A methionine on one of the target's strands lies among aromatic and aliphatic side chains, forming a hydrophobic patch with a serine and a proline close by. The target is an FlgD Ig-like domain-containing protein from Candidatus Uhrbacteria bacterium, and the binder is a nanobody.

Target sequence: MAQLNFFHICGDAFLTEGSRALNVIGIFDQVHAQKFPALIPSFATVAHVTAMEGVHKLKLIIKHEGNSVAEIASEFTGSNHQWISHYAGMSFPVAGEYLFEIRVDDELIGTKRLEIKQV

Starting nanobody: QVQLQESGGGLVQAGGSLRLSCTYSGQSFNFYIFGWFRQAPGKERETVATIYGYIDYPQYADAVKGRFTISRDNAKDTVYLEMNSLKPEDTAVYYCASRRVLGSSDYFDNWGQGTQVTVSS

All structures and outcomes here are computed, so better and worse refer to predictions rather than measured affinities. Numbering runs sequentially along each chain, not by an antibody scheme. Each candidate is made from the incumbent, the best design so far.

Introduced into the starting design, Leu102 to Trp in CDR3 produces a predicted loss in binding. The leucine rests against the target's Phe43, Ile62, Ala70, Ile72, Tyr87 and Met90. The tryptophan variant cannot be placed reliably, perhaps because its double ring is too bulky for this patch.

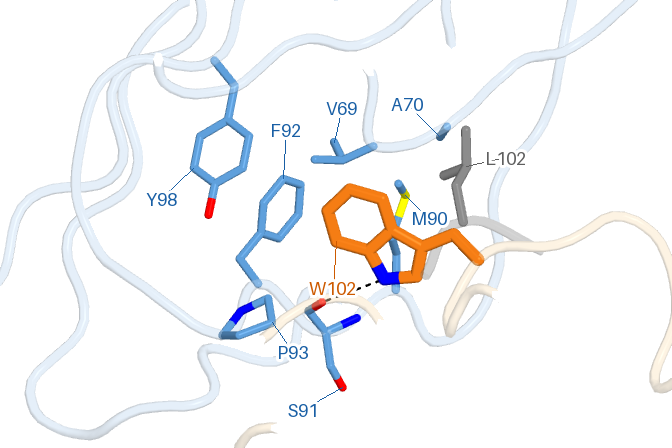
Leu102 to Trp near target Val69, Met90 and Phe92, with the old side chain gray, the new one orange and target residues blue. Here and below, any dashes link polar atoms that lie close in one sampled model; some don't hold up in repeat predictions, and the text doesn't count them.

The candidate bearing Asn30 to Tyr in CDR1, with Leu102 to Trp and Asp106 to Ala in CDR3, is predicted to underperform the incumbent badly. Asn30 only grazes target residues Asn67 to Val69, while Asp106 meets target Leu39. No dependable pose emerges, and although the tryptophan is suspect, the effects cannot be separated.

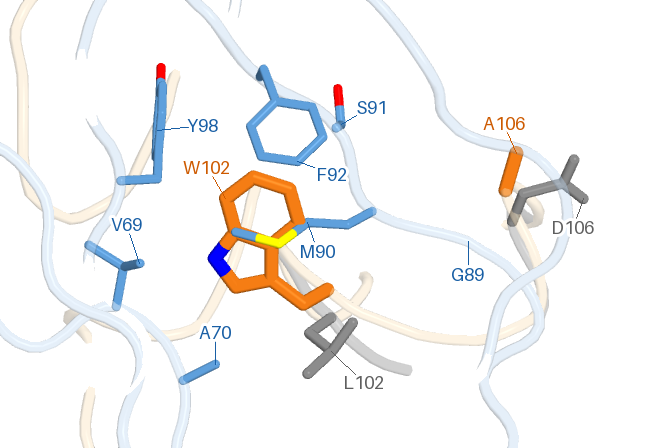
Leu102 to Trp and Asp106 to Ala, overlaid on the earlier pose, with target Val69, Met90 and Phe92.

With Tyr52 to Val in CDR2 and Leu102 to Tyr, predicted affinity is greatly diminished. Tyr52 hydrogen-bonds to the side chain and backbone of target Ser91 and lies against Pro93. Valine cannot supply those bonds, and Tyr102 brings a hydroxyl to a greasy site. Either could hurt, but the new geometry is uncertain.

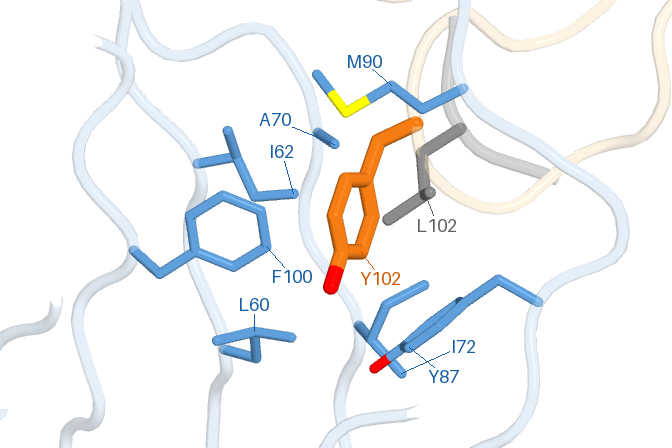
Leu102 to Tyr, overlaid on the earlier pose, with target Ile62, Tyr87 and Met90.

Relative to the incumbent, Asp106 to Ala alone makes a better predicted binder. The contact with target Leu39 disappears, as does a backbone hydrogen bond between binder Val101 and target Ser91, so the contacts do not explain the gain. Ala106 is carried forward.

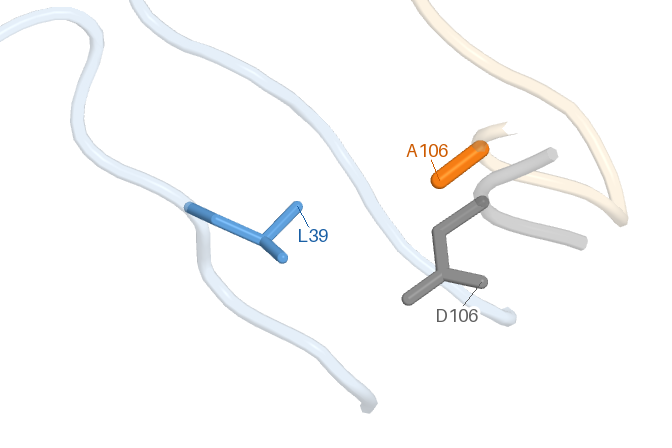
Asp106 to Ala beside target Leu39.

With Tyr54 to Ile in CDR2 and Ser104 to Pro in CDR3, the modelled interaction loses much of its strength. Tyr54 lies against target His64, Val69 and Pro93, whereas Ser104 just brushes Ala88. The variant's placement is unresolved; losing the flat ring or stiffening the loop could be responsible.

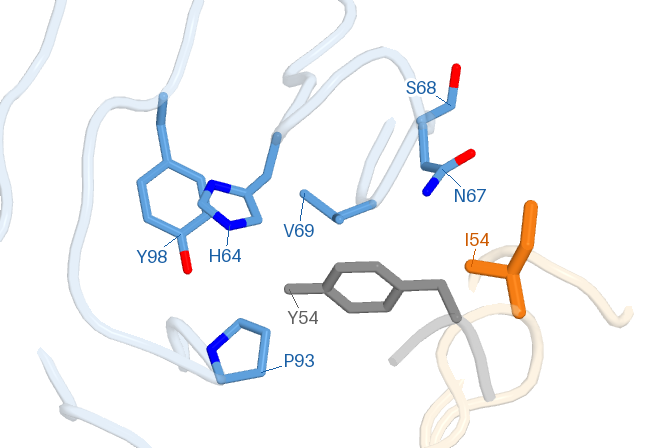
Tyr54 to Ile near target His64, Val69 and Pro93.

The Tyr52 to Phe variant is expected to gain affinity. Without its hydroxyl, the ring gives up hydrogen bonding to target Ser91, but still touches Ser91 and Pro93 and now reaches Pro37. Other binder residues may compensate: Arg99 bonds to Ser91, and Val101 regains its backbone bond there and meets target Val69. Phe52 joins the incumbent.

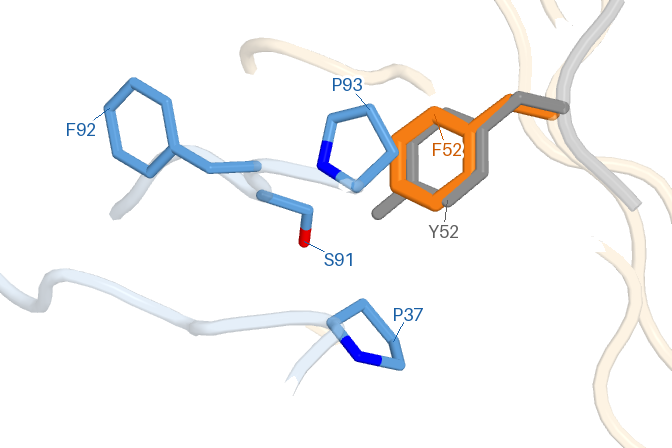
Tyr52 to Phe with target Pro37, Ser91 and Pro93.

Introducing Tyr54 to Trp produces a large predicted loss in binding. In this incumbent, the tyrosine hydrogen-bonds to target His64 and nestles against Asn67, Val69 and Pro93. Tryptophan yields no trustworthy pose, suggesting that aromatic character alone is not enough here.

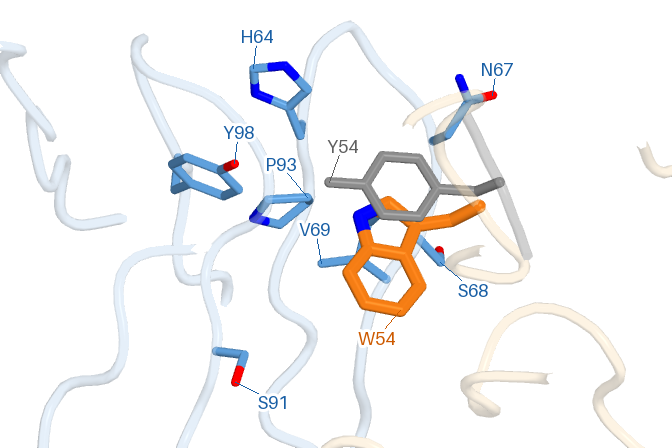
Tyr54 to Trp near target His64, Asn67 and Val69.

The candidate bearing Ile55 to Asp and Tyr57 to Lys in CDR2, plus Gly103 to Tyr in CDR3, falls far below the incumbent in predicted binding. Ile55 and Tyr57 cover target Pro93, Tyr57 also meets Val94, and Gly103 shares a backbone hydrogen bond with target Gly89. Charges beside a nonpolar surface or a crowded loop are plausible causes, though the new contacts cannot be assigned.

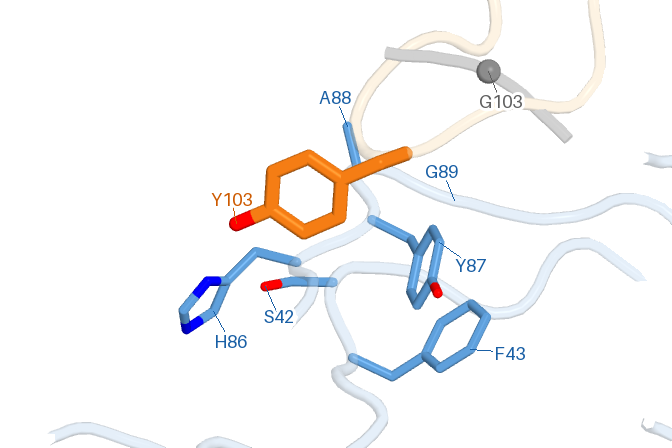
Gly103 to Tyr, overlaid on the earlier pose, with target Tyr87, Ala88 and Gly89.

With Phe52 to Tyr, Val101 to Ile and Leu102 to Phe, predicted affinity improves. Phe102 keeps most of the leucine's target partners, giving up Ile72 and adding Val69, Phe92 and Tyr98. Tyr52 again bonds to target Ser91, while Ile101 only skims Met90 and loses the backbone bond to Ser91.

Elsewhere, binder Tyr57 gains a bond to the backbone of target Phe36, and Arg99 and Gly103 lose their earlier bonds to Ser91 and Gly89. A single ring may fill the hydrophobic patch better, but this candidate isolates no edit. All three are kept.

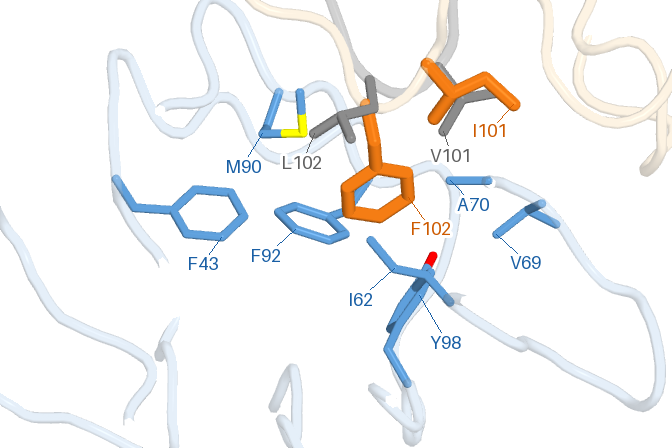
Leu102 to Phe and Val101 to Ile with target Phe43, Met90, Phe92 and Tyr98.

Relative to this incumbent, Gly103 to Tyr makes a far poorer predicted binder. The glycine's backbone bond, now to target Ala88, gives way to tyrosine packing against Ile72. Binder Arg99 also loses Ala88, and Phe102 loses target Phe43, suggesting that the added side chain displaces the loop.

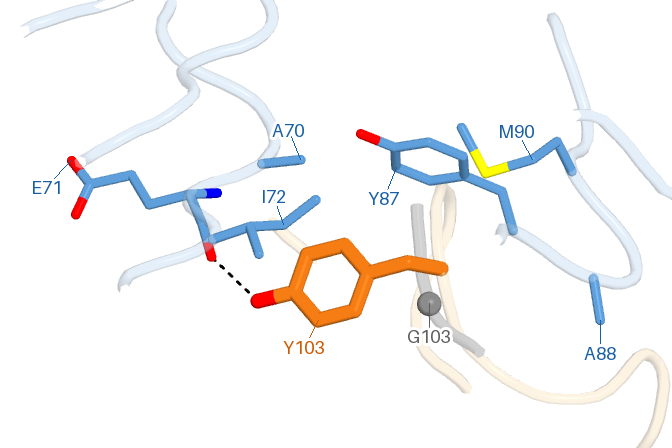
Gly103 to Tyr with target Ile72, Tyr87 and Ala88.

With Tyr52 to Met, Tyr54 to Phe and Tyr57 to Val, the computed interaction weakens sharply. These tyrosines hydrogen-bond to target Ser91, His64 and the Phe36 backbone, respectively. The variant lacks all their hydroxyls and has no well-defined pose, so which loss matters most is unknown.

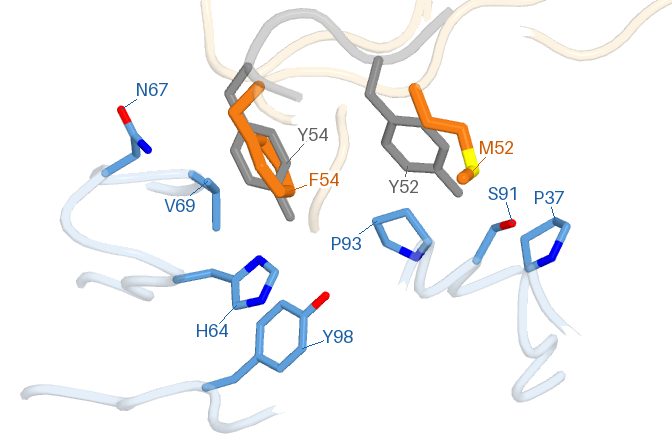
Tyr54 to Phe and Tyr52 to Met, overlaid on the earlier pose, with target His64, Ser91 and Pro93.

The variant combining Phe31 to Trp in CDR1, Tyr54 to Trp and Gly103 to Phe is expected to lose much of its affinity. Phe31 lies along the target strand from Ser68 to Glu71. The new arrangement is uncertain, and because added bulk at 54 and 103 already fares poorly, Trp31 cannot be judged separately.

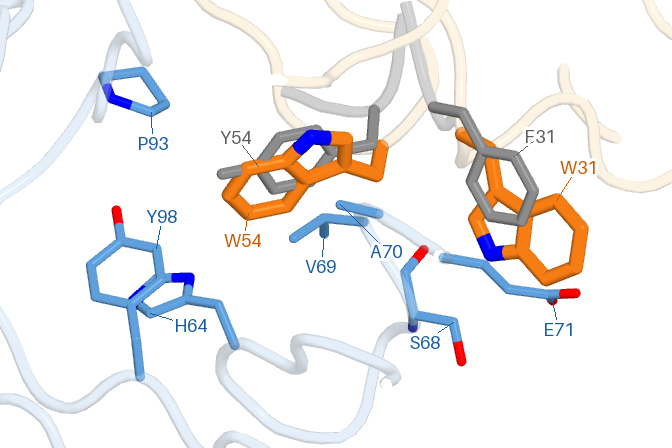
Phe31 to Trp and Tyr54 to Trp with target His64, Val69 and Glu71.

Introduced into the present incumbent, Tyr52 to Phe produces a predicted loss in binding. The ring again trades hydrogen bonding to target Ser91 for contact with Pro37, but this time binder Arg99 loses Ala88 and Phe102 loses Tyr98. The same edit helped earlier, so its value appears to depend on the residues at 101 and 102.

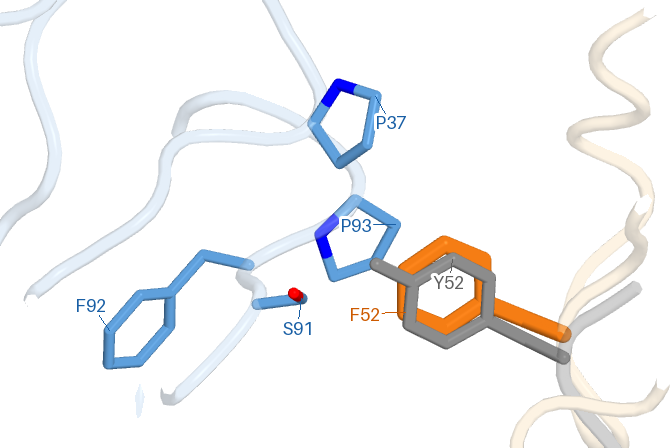
Tyr52 to Phe beside target Pro37, Ser91 and Pro93.

The candidate bearing Gln59 to Phe in CDR2 is predicted to underperform the incumbent by a wide margin. Glutamine lightly touches target Pro37, whereas phenylalanine finds no lasting partner. Binder Arg99 loses Ala88 and Phe102 loses Phe43, so the cost may arise indirectly, in CDR3.

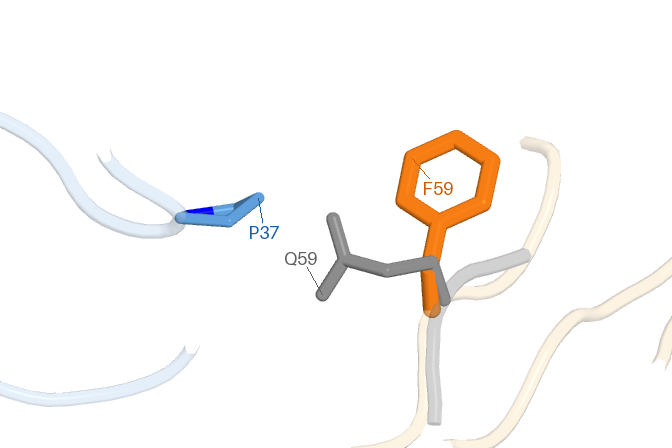
Gln59 to Phe near target Pro37.

With Phe102 to Trp, predicted affinity drops steeply. Tryptophan retains every target partner of the phenylalanine and adds Phe100, so lost contacts are not the explanation. As before, the larger ring may simply fit poorly.

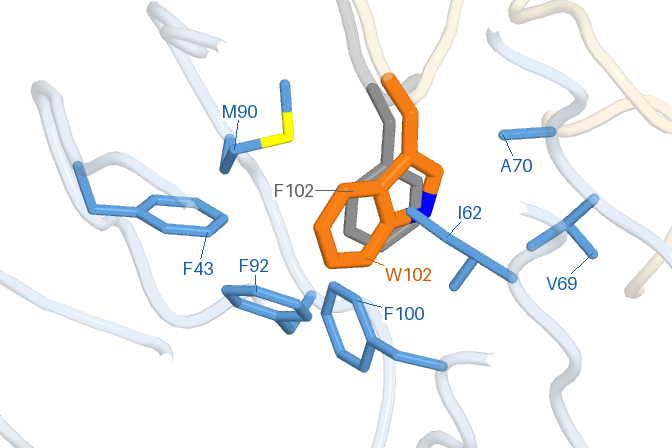
Phe102 to Trp among target Phe43, Met90, Phe92 and Phe100.

Relative to the incumbent, Arg99 to Asn in CDR3 makes a much poorer predicted binder. Arginine donates hydrogen bonds to the backbone of target Ala88 and Gly89. Asparagine, probably too short to reach, makes no consistent contact, and binder Phe102 also parts from Phe43.

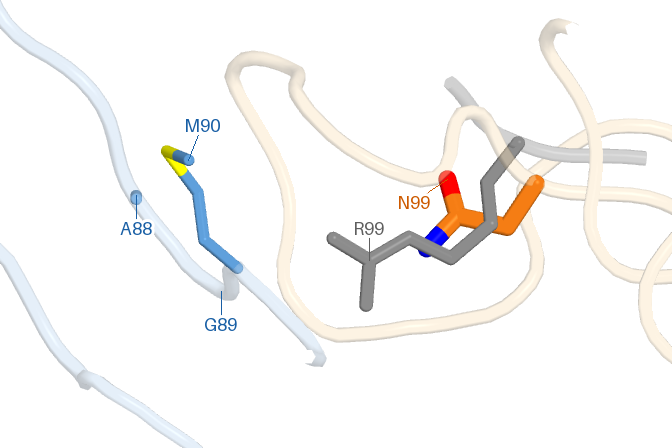
Arg99 to Asn with target Ala88, Gly89 and Met90.

With Tyr57 to Arg and, in CDR3, Tyr107 to Asp, the modelled interaction gains strength. Arg57 gives up target Phe36 and Pro37 but lies against Pro93 and Val94, presumably using its aliphatic stem. Position 107 has no persistent target partner before or after. The contacts leave the gain unexplained, and both edits are carried forward.

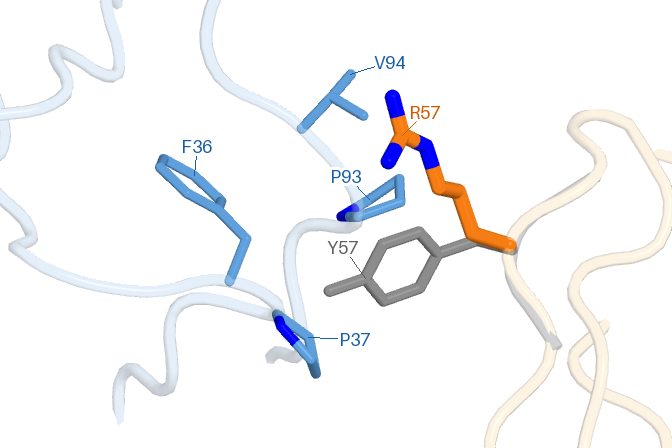
Tyr57 to Arg with target Phe36, Pro37, Pro93 and Val94.

Made from this new incumbent, the Gln59 to Phe variant is expected to lose affinity. Both side chains touch target Pro37, and binder Arg57 even gains a bond to the Pro93 backbone. The contacts offer no clear cause, but Phe59 is disfavored in both backgrounds.

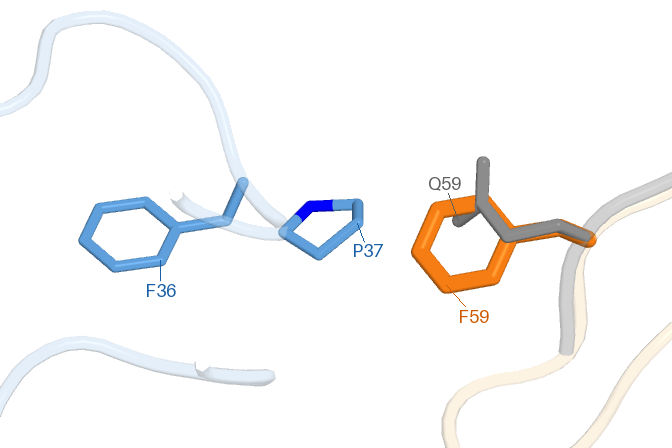
Gln59 to Phe with target Phe36 and Pro37.

The overall best design carries Tyr57 to Arg, Val101 to Ile, Leu102 to Phe, Asp106 to Ala and Tyr107 to Asp. It is predicted to bind far better than the start, with a confidently modelled interface.

Final nanobody: QVQLQESGGGLVQAGGSLRLSCTYSGQSFNFYIFGWFRQAPGKERETVATIYGYIDRPQYADAVKGRFTISRDNAKDTVYLEMNSLKPEDTAVYYCASRRIFGSSADFDNWGQGTQVTVSS

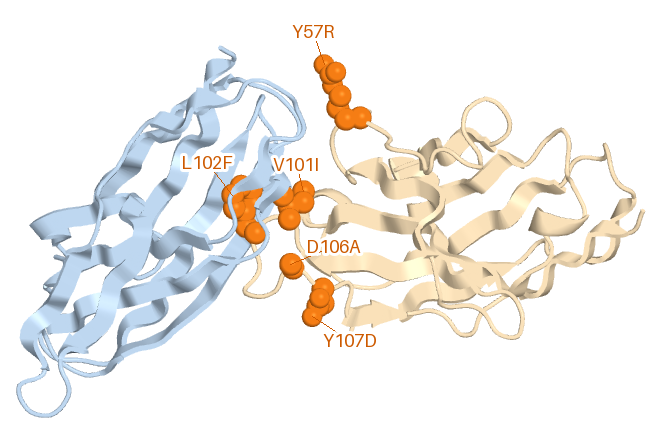
The final complex, with the target pale blue, the binder pale orange and side chains that differ from the start as orange spheres.

The predictions favor a moderately sized hydrophobic residue at binder position 102, phenylalanine in the best design, against the target patch around Phe43 and Met90. Beside it, they favor long Arg99 and small Gly103 bonding to the target backbone around Ala88. In CDR2, they favor Tyr54 against target His64 and an aromatic ring at 52 against Ser91, preferably tyrosine alongside Ile101 and Phe102. Binder Ile55 and Arg57 cover target Pro93 and Val94, Phe31 lines the Val69 strand, and alanine is preferred to aspartate at 106. The changes to avoid, by these predictions, are tryptophan at 54 or 102, a bulky ring at 103, phenylalanine at 59 and shortening Arg99 to asparagine.